Substitutions in a minibinder against a gammaproteobacterial response regulator

The target is a response regulator from Gammaproteobacteria, or possibly one domain of it.

Target sequence: MTKTPKRLRTDQILIKLLHDHSKVPFSNTSIRDRYLLALSEAERPDPSQLRKHIYKELLRLESANVIERYAGTTGRGCKFIFRSEHDDVSLEGKPSPFEMESERSESSMDVETQRALKDELSNRKVELVASIGEAEEYQRLNNKYPALRSVVKTQYFESRERSTKLLGQLRAVESILISIGSPT

Starting binder sequence: MLSLPELVLQAMKVFLRHADPEDADFLRSFYRDFRNNPDYDNFGSAFARFYREYLRRRRRRRR

Predicted complex (target, then binder):
């Protein structure tokens, strides 16, 4: 009994890589190489095993319209592009099958760090809401009272820039939480 | 530099990605309604309403 669009459980390392490379076409090989860099040397599987895992995950993402084939490419040389606007699907991070020892170590440190990062995320959300409201109010005043334009113009742009920075900070904390396998 | 409506939509997406299952239906519907029928003159206010309702639902569940 599902009342929401599908929650798609996806390799947490892969989710991070997709967000890092939005709007840039990638192949199985290019994403595999970056995936290997996220694993320690002790965790690195046989290259064929990793390629199969990544390709399977990419096909699942494609069927859910999270990624799409770039320029109609098919086969082994096909390229994909990440659709950052996949409103009908929510990506939920799951542990990489190759991080077993790293997961246990990260999970121990992660409990305290995860709580702190979740607090950071919450604080950035509040700050973002406030900063957006500030920018909106300056825009409203600028539109309603033309005589105020010289006074509020700088404040409006500063508020909007602050909002953009806060969004970036929020995404950075989110990316870290995904990387450490936090069940957000 | 992102426009104010774009900032609001991106912020809502982040809230949605971290929503508890109990919140997901409401938040996704709210986001979709605003995206499809945007009140561009008051997009920041729409986000504030989105966030206030999000907080209200969480407080209700904790009691």
């Amino acid at each position: 009994m599902t009342k929401t669009p599908k929650r798609l459980r996806t390799d947490q390392i892969l989710i991070k890589l997709l967000h890092d490379h939005s709007k840039v076409p990638f192949s199985n090989t290019s994403i595999r190489d970056r995936y290997l860099l996220a694993l320690s040397e002790a965790e690195r599987p046989d290259p064929s095993q990793l390629r199969k895992h990544i390709y399977k995950e990419l096909l699942r993402l494609e069927s859910a319209n999270v990624i799409e084939r770039y320029a109609g490419t098919t086969g082994r040389g096909c390229k994909f592009i990440f659709r950052s606007e996949h409103d009908d699907v929510s990506l939920e991070g799951k542990p990489s099958p190759f991080e077993m020892e790293s997961e246990r170590s990260e999970s121990s440190m992660d409990v305290e760090t995860q709580r702190a990062l979740k607090d950071e995320l919450s604080n950035r959300k509040v700050e973002l809401v406030a900063s957006i409201g500030e920018a909106e109010e300056y825009q409203r005043l600028n539109n309603k009272y033309p005589a105020l334009r010289s006074v509020v113009k700088t404040q409006y742009f500063e508020s909007r820039e602050r909002s953009t920075k806060l969004l970036g900070q929020l995404r950075a904390v989110e990316s870290i939480l995904i990387s450490i396998g936090s069940p957000t | 530099m992102l426009s104010l409506p774009e900032l609001v939509l991106q912020a809502m997406k982040v809230f949605l990605r971290h929503a508890d299952p109990e919140d997901a239906d409401f938040l996704r519907s709210f986001y979709r309604d605003f995206r499809n029928n945007p009140d561009y003159d008051n997009f920041g206010s729409a986000f504030a309403r989105f966030y206030r309702e999000y907080l209200r639902r969480r407080r209700r569940r904790r009691r």

Every structure here is computed rather than measured, and every verdict on binding is a prediction drawn from the modelled interface.

1. Q: What happens when the starting binder takes Arg35 to Glu in helix 2 and Pro38 to Gly in the following loop?

A: The pair is predicted to be helpful, and this candidate becomes the parent, the design on which further substitutions are made. Glu35 gives up the salt bridge from Arg35 to target Asp87, while position 38 has no lasting contact in either form. The binder shifts: its Leu2 gains packing and a backbone hydrogen bond with target Thr164, its Leu7 meets target Arg160, and its Ala11 eases off target Leu128. The new seating may outweigh the lost bridge, but neither substitution can be credited alone.

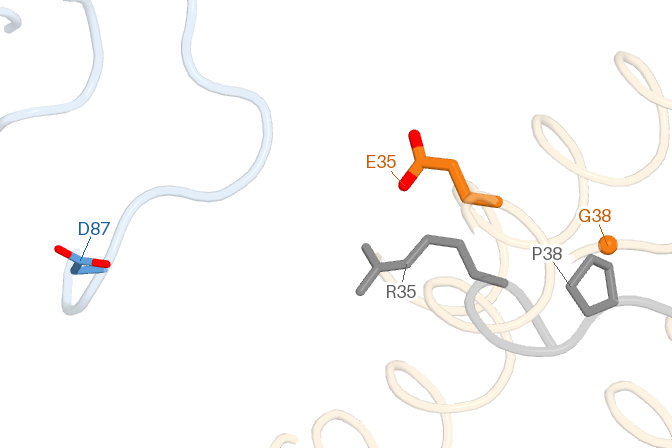
Binder Arg35 to Glu and Pro38 to Gly, with old side chains in gray, new ones in orange and target Asp87 in blue. Dashes in these pictures mark polar contacts in a single prediction; the text goes by what most predictions agree on, which may be fewer bonds.

2. Q: How does the parent respond to Val14 to Met in helix 1 with Phe47 to Val in helix 3?

A: This combination is predicted to be harmful, so the parent stays. Binder Val14 only grazes target Leu167 and Leu170, whereas the longer Met rests against Leu170, Arg171 and Glu174. However, binder Phe47 covers target Val129 and Ile132, and Val just brushes Ile132. Binder His18 also loses its hold on target Lys125, though binder Arg58 gains a hydrogen bond to target Ser122. Losing the aromatic cover may cost more than Met adds.

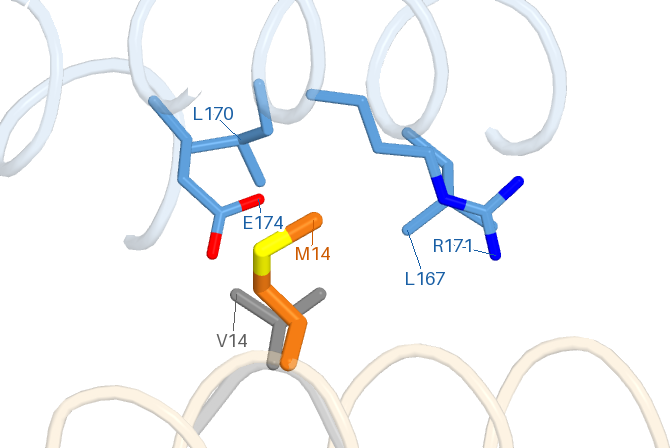
Binder Val14 to Met, with target Leu167, Leu170, Arg171 and Glu174.

3. Q: What comes of Leu4 to Phe and Lys13 to Met, both in binder helix 1?

A: They are predicted to be harmless but bring no clear gain, and are not kept. Phe4 retains the leucine's packing against target Ala135 and Glu136 and also reaches Arg160. Position 13 has no stable partner before or after. Gains elsewhere, such as binder Leu7 against target Leu167, may be offset as binder Leu2 and Leu7 let go of target Thr164.

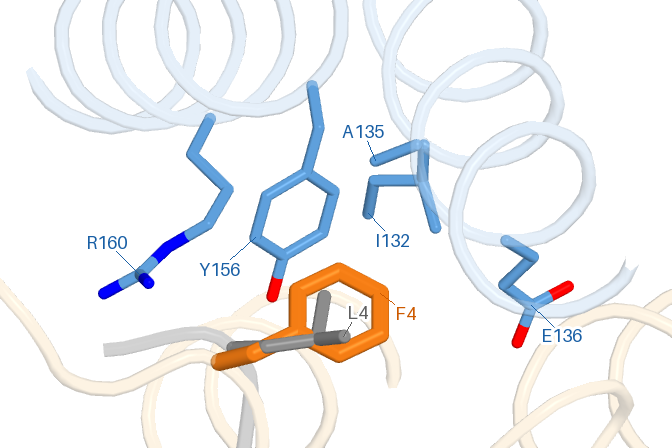
Binder Leu4 to Phe, with target Ile132, Ala135, Glu136, Tyr156 and Arg160.

4. Q: How does a candidate fare with Ala11 to Asn in helix 1 and Phe43 to Ile in helix 3?

A: The change is predicted to be very harmful and is dropped. In the parent, Ala11 lightly touches target Leu128 and Ile132, and Phe43 skims target Glu136. The candidate cannot be placed reliably on the target. A larger, polar Asn may suit that hydrophobic patch poorly, though Ile43 could also be responsible.

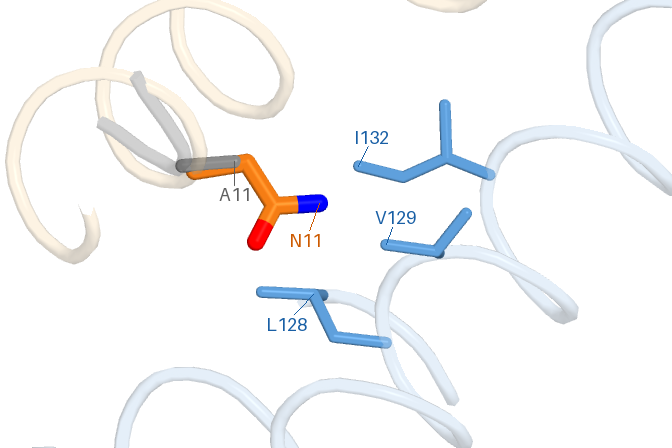
Binder Ala11 to Asn, laid onto the parent's pose, with target Leu128, Val129 and Ile132.

5. Q: What does Arg28 to Glu do in binder helix 2?

A: This charge reversal is predicted to be helpful, and Glu28 joins Glu35 and Gly38 in the parent. Neither Arg nor Glu holds a steady contact here. The binder shifts, its Arg58 gaining a hydrogen bond to the backbone of target Thr184 and its Leu2 losing packing against target Thr164. Local contacts do not explain the gain, which may be an indirect effect of charge.

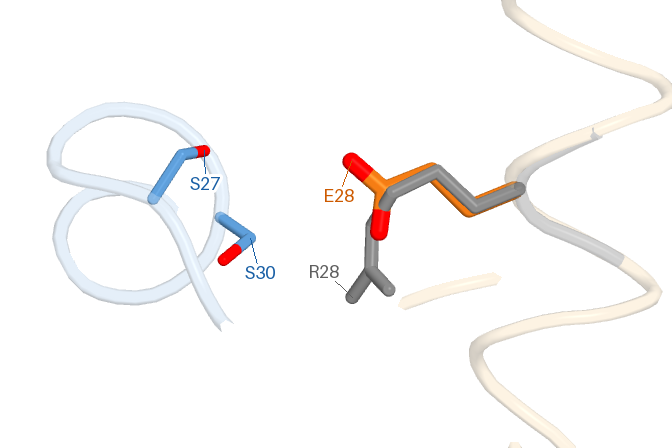
Binder Arg28 to Glu, with target Ser27 and Ser30.

6. Q: What follows from Gln10 to His in binder helix 1?

A: His is predicted to be strongly harmful, so Gln stays. Gln10 forms a hydrogen bond with target Arg171, and the candidate has no dependable bound arrangement. The stiffer ring may be unable to present an acceptor where the flexible amide does.

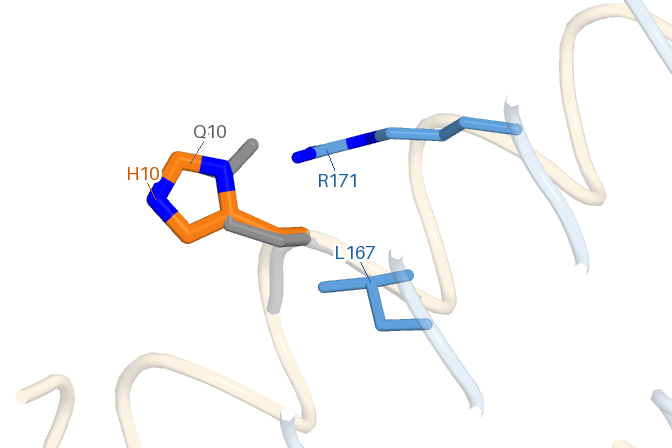
Binder Gln10 to His, laid onto the parent's pose, with target Leu167 and Arg171.

7. Q: What is the effect of Phe15 to Leu, further along binder helix 1?

A: The substitution is predicted to be very harmful and is set aside. Phe15 lies against target Lys125 and Leu170, whereas with Leu the binder's position becomes uncertain. Since Leu is also hydrophobic, the ring's reach or flat face probably matters.

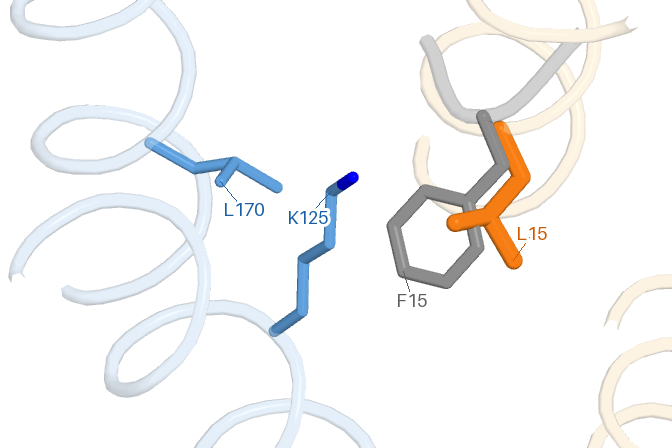
Binder Phe15 to Leu, with target Lys125 and Leu170.

8. Q: How does Leu4 to Asp, near the start of helix 1, affect the binder?

A: Asp is predicted to be severely harmful, and the parent is unchanged. Leu4 nestles against target Ala135, Tyr156 and Arg160, and no convincing complex emerges with Asp. Given that the earlier candidate with Phe4 holds level, the site seems to need hydrophobic bulk, which a short carboxylate lacks even with an arginine nearby.

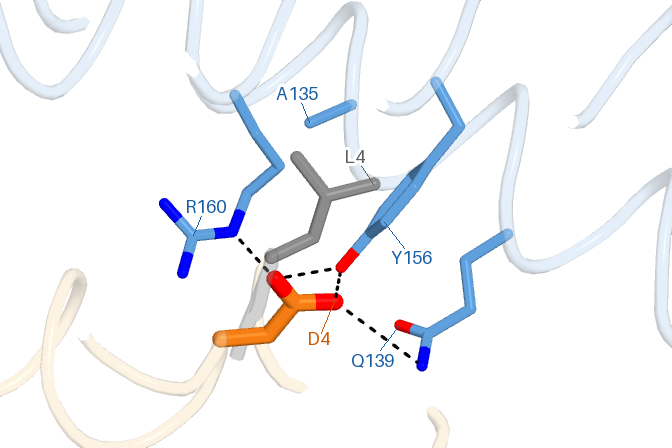
Binder Leu4 to Asp, with target Ala135, Gln139, Tyr156 and Arg160.

9. Q: What happens with Arg17 to Lys in binder helix 1?

A: The exchange is predicted to be very harmful and is not carried forward. Arg17 makes a salt bridge with target Glu174, despite sitting near the like charge of target Arg171. Lys17 scarcely reaches Glu174. Binder Leu2 also loses its backbone hydrogen bond to target Arg160, and binder His18 its packing against target Lys125. Positive charge alone appears insufficient without arginine's length and broad guanidinium group.

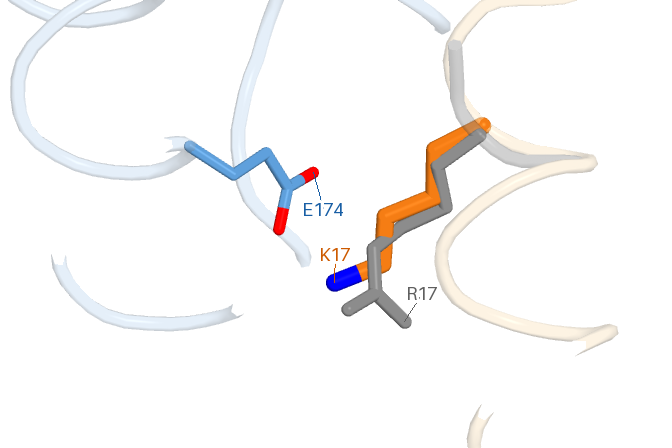
Binder Arg17 to Lys, with target Glu174.

10. Q: What do Gln10 to Arg and Val14 to Ile do together in binder helix 1?

A: Together they are predicted to be highly harmful, so neither is kept. The parent's Gln10 hydrogen bonds to target Arg171, and its Val14 sits against target Leu170. The candidate's placement is too uncertain to assign contacts. Arg10 might repel target Arg171, or Ile14 might crowd its site, but the effects cannot be separated.

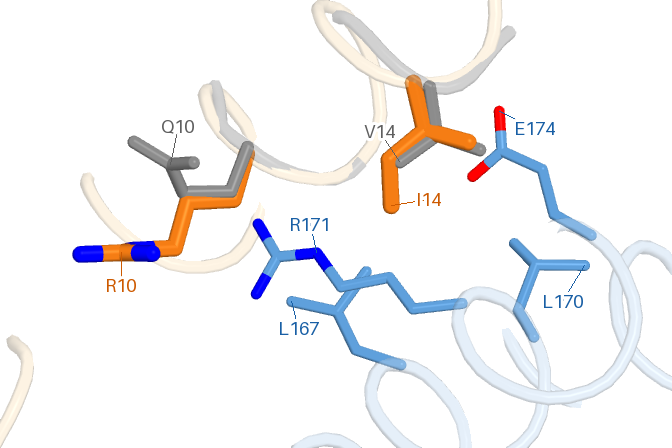
Binder Gln10 to Arg and Val14 to Ile, laid onto the parent's pose, with target Leu167, Leu170, Arg171 and Glu174.

11. Q: How does the parent take Arg17 to Ile in helix 1 with Ser45 to His in helix 3?

A: This pair is predicted to be very harmful and is discarded. The parent's Arg17 pairs with target Glu174, and its Ser45 makes a backbone hydrogen bond to target Glu136. No trustworthy pose results for the candidate. Ile cannot form a salt bridge, which is a plausible cause, although the bulkier His45 may contribute.

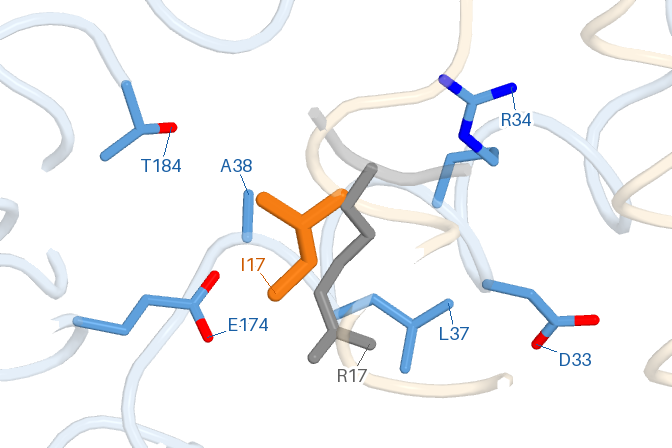
Binder Arg17 to Ile, with target residues including Asp33, Arg34, Glu174 and Thr184.

12. Q: What results from Leu7 to Thr and Ala11 to Phe, a turn apart in binder helix 1?

A: The parent stays, as these substitutions are predicted to be strongly harmful. Leu7 fits against target Ile132, Ser163 and Thr164, while Ala11 just meets target Leu128 and Leu167. The candidate finds no clear seat on the target. Thr offers less hydrophobic surface and Phe may be too large for its space, so either could be at fault.

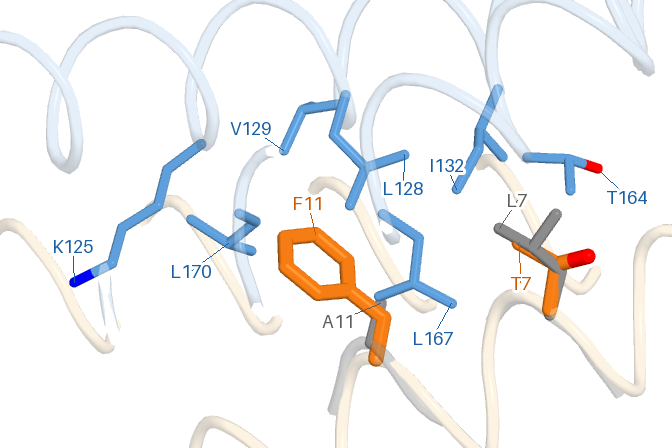
Binder Leu7 to Thr and Ala11 to Phe, laid onto the parent's pose, with target residues including Leu128, Ile132, Thr164 and Leu167.

13. Q: What does Leu16 to Ile do in binder helix 1?

A: It is predicted to be harmless, leaving the candidate about level with the parent, which keeps Leu. Neither side chain steadily engages the target. Changes elsewhere appear to cancel: for example, binder Leu4 gains packing against target Gln139, while binder Tyr54 loses a hydrogen bond to target Lys125.

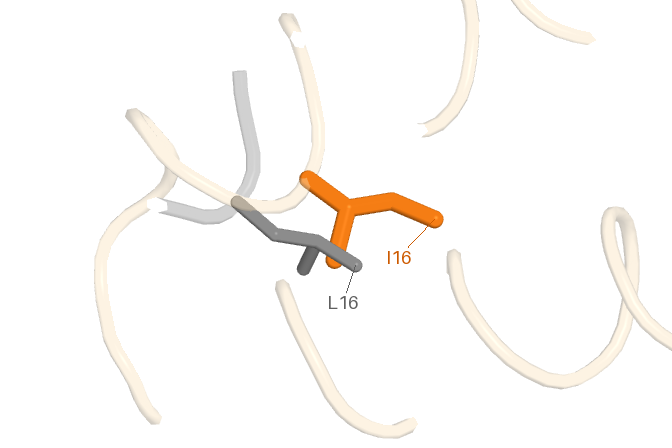
Binder Leu16 to Ile, with no target residue near enough to draw.

14. Q: How does a candidate fare with Arg17 to His in helix 1 and Asp41 to Ser in the loop before helix 3?

A: The combination is predicted to be severely harmful and is not adopted. In the parent, Arg17 bridges to target Glu174 and Asp41 only grazes target Glu136. The candidate's binding position is unresolved. His is shorter than Arg and mostly neutral, so it probably cannot sustain the bridge, though a role for Ser41 is not excluded.

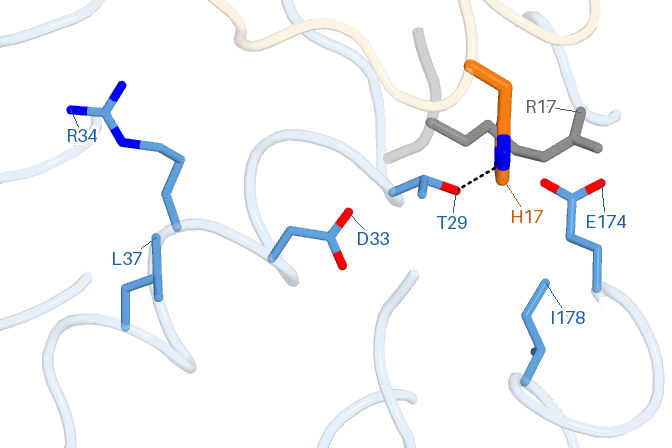
Binder Arg17 to His, with target residues including Asp33, Arg34, Glu174 and Ile178.

15. Q: What happens when the parent takes Lys13 to Glu in helix 1 and Ala48 to Arg in helix 3?

A: The pair is predicted to be helpful, and both substitutions are kept. Neither old residue has a lasting target contact. Now the binder shifts, Arg48 forms a salt bridge with target Glu136, and Glu13 lightly touches target Arg171. Each places an opposite charge near a target side chain. The bridge is the more evident explanation, but neither substitution is tested alone.

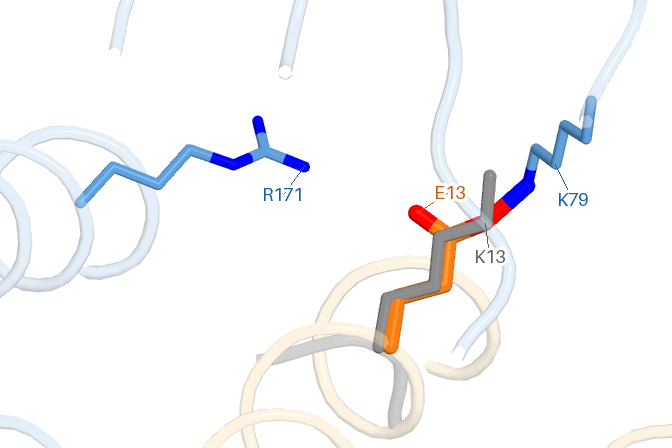
Binder Lys13 to Glu, with target Lys79 and Arg171.

The best design overall carries Lys13 to Glu, Arg28 to Glu, Arg35 to Glu, Pro38 to Gly and Ala48 to Arg. It is predicted to bind far better than the starting binder, with a confidently modelled interface.

Final binder sequence: MLSLPELVLQAMEVFLRHADPEDADFLESFYRDFENNGDYDNFGSAFRRFYREYLRRRRRRRR

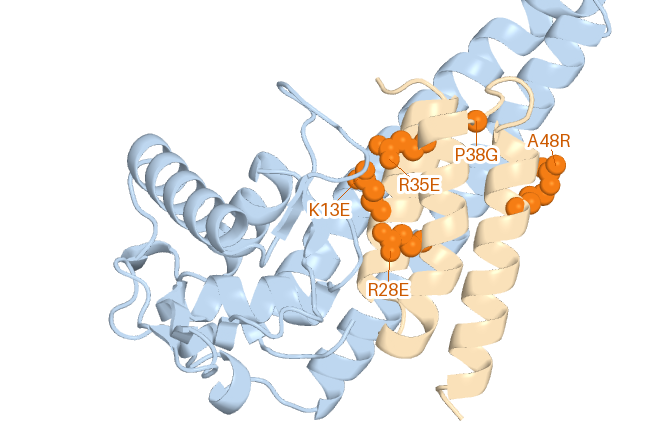
The whole final complex, with the target in pale blue, the binder in pale orange and side chains that differ from the start as orange spheres.

For this target, the predictions favor preserving the contact face of binder helix 1. That means a sizeable hydrophobic residue at position 4 against target Ala135 and Tyr156, Gln10 for target Arg171, aromatic Phe15 beside target Lys125, and Arg17 for target Glu174. Paired substitutions suggest, less firmly, keeping binder Leu7, a small Ala11, a compact Val14, and the ring of Phe47 over target Val129 and Ile132. Binder Met1, Leu2, His18 and Tyr51 also line the modelled interface, but alternatives there are untested.

The predicted gains come from positions outside that core: acidic residues at binder positions 13, 28 and 35, Gly38, and an Arg48 that reaches target Glu136, with only Glu28 tested alone. The predictions argue against shrinking the hydrophobic anchors or making them polar, enlarging binder Ala11, and assuming that similar side chains, such as Lys for Arg17 or Leu for Phe15, are interchangeable at the interface.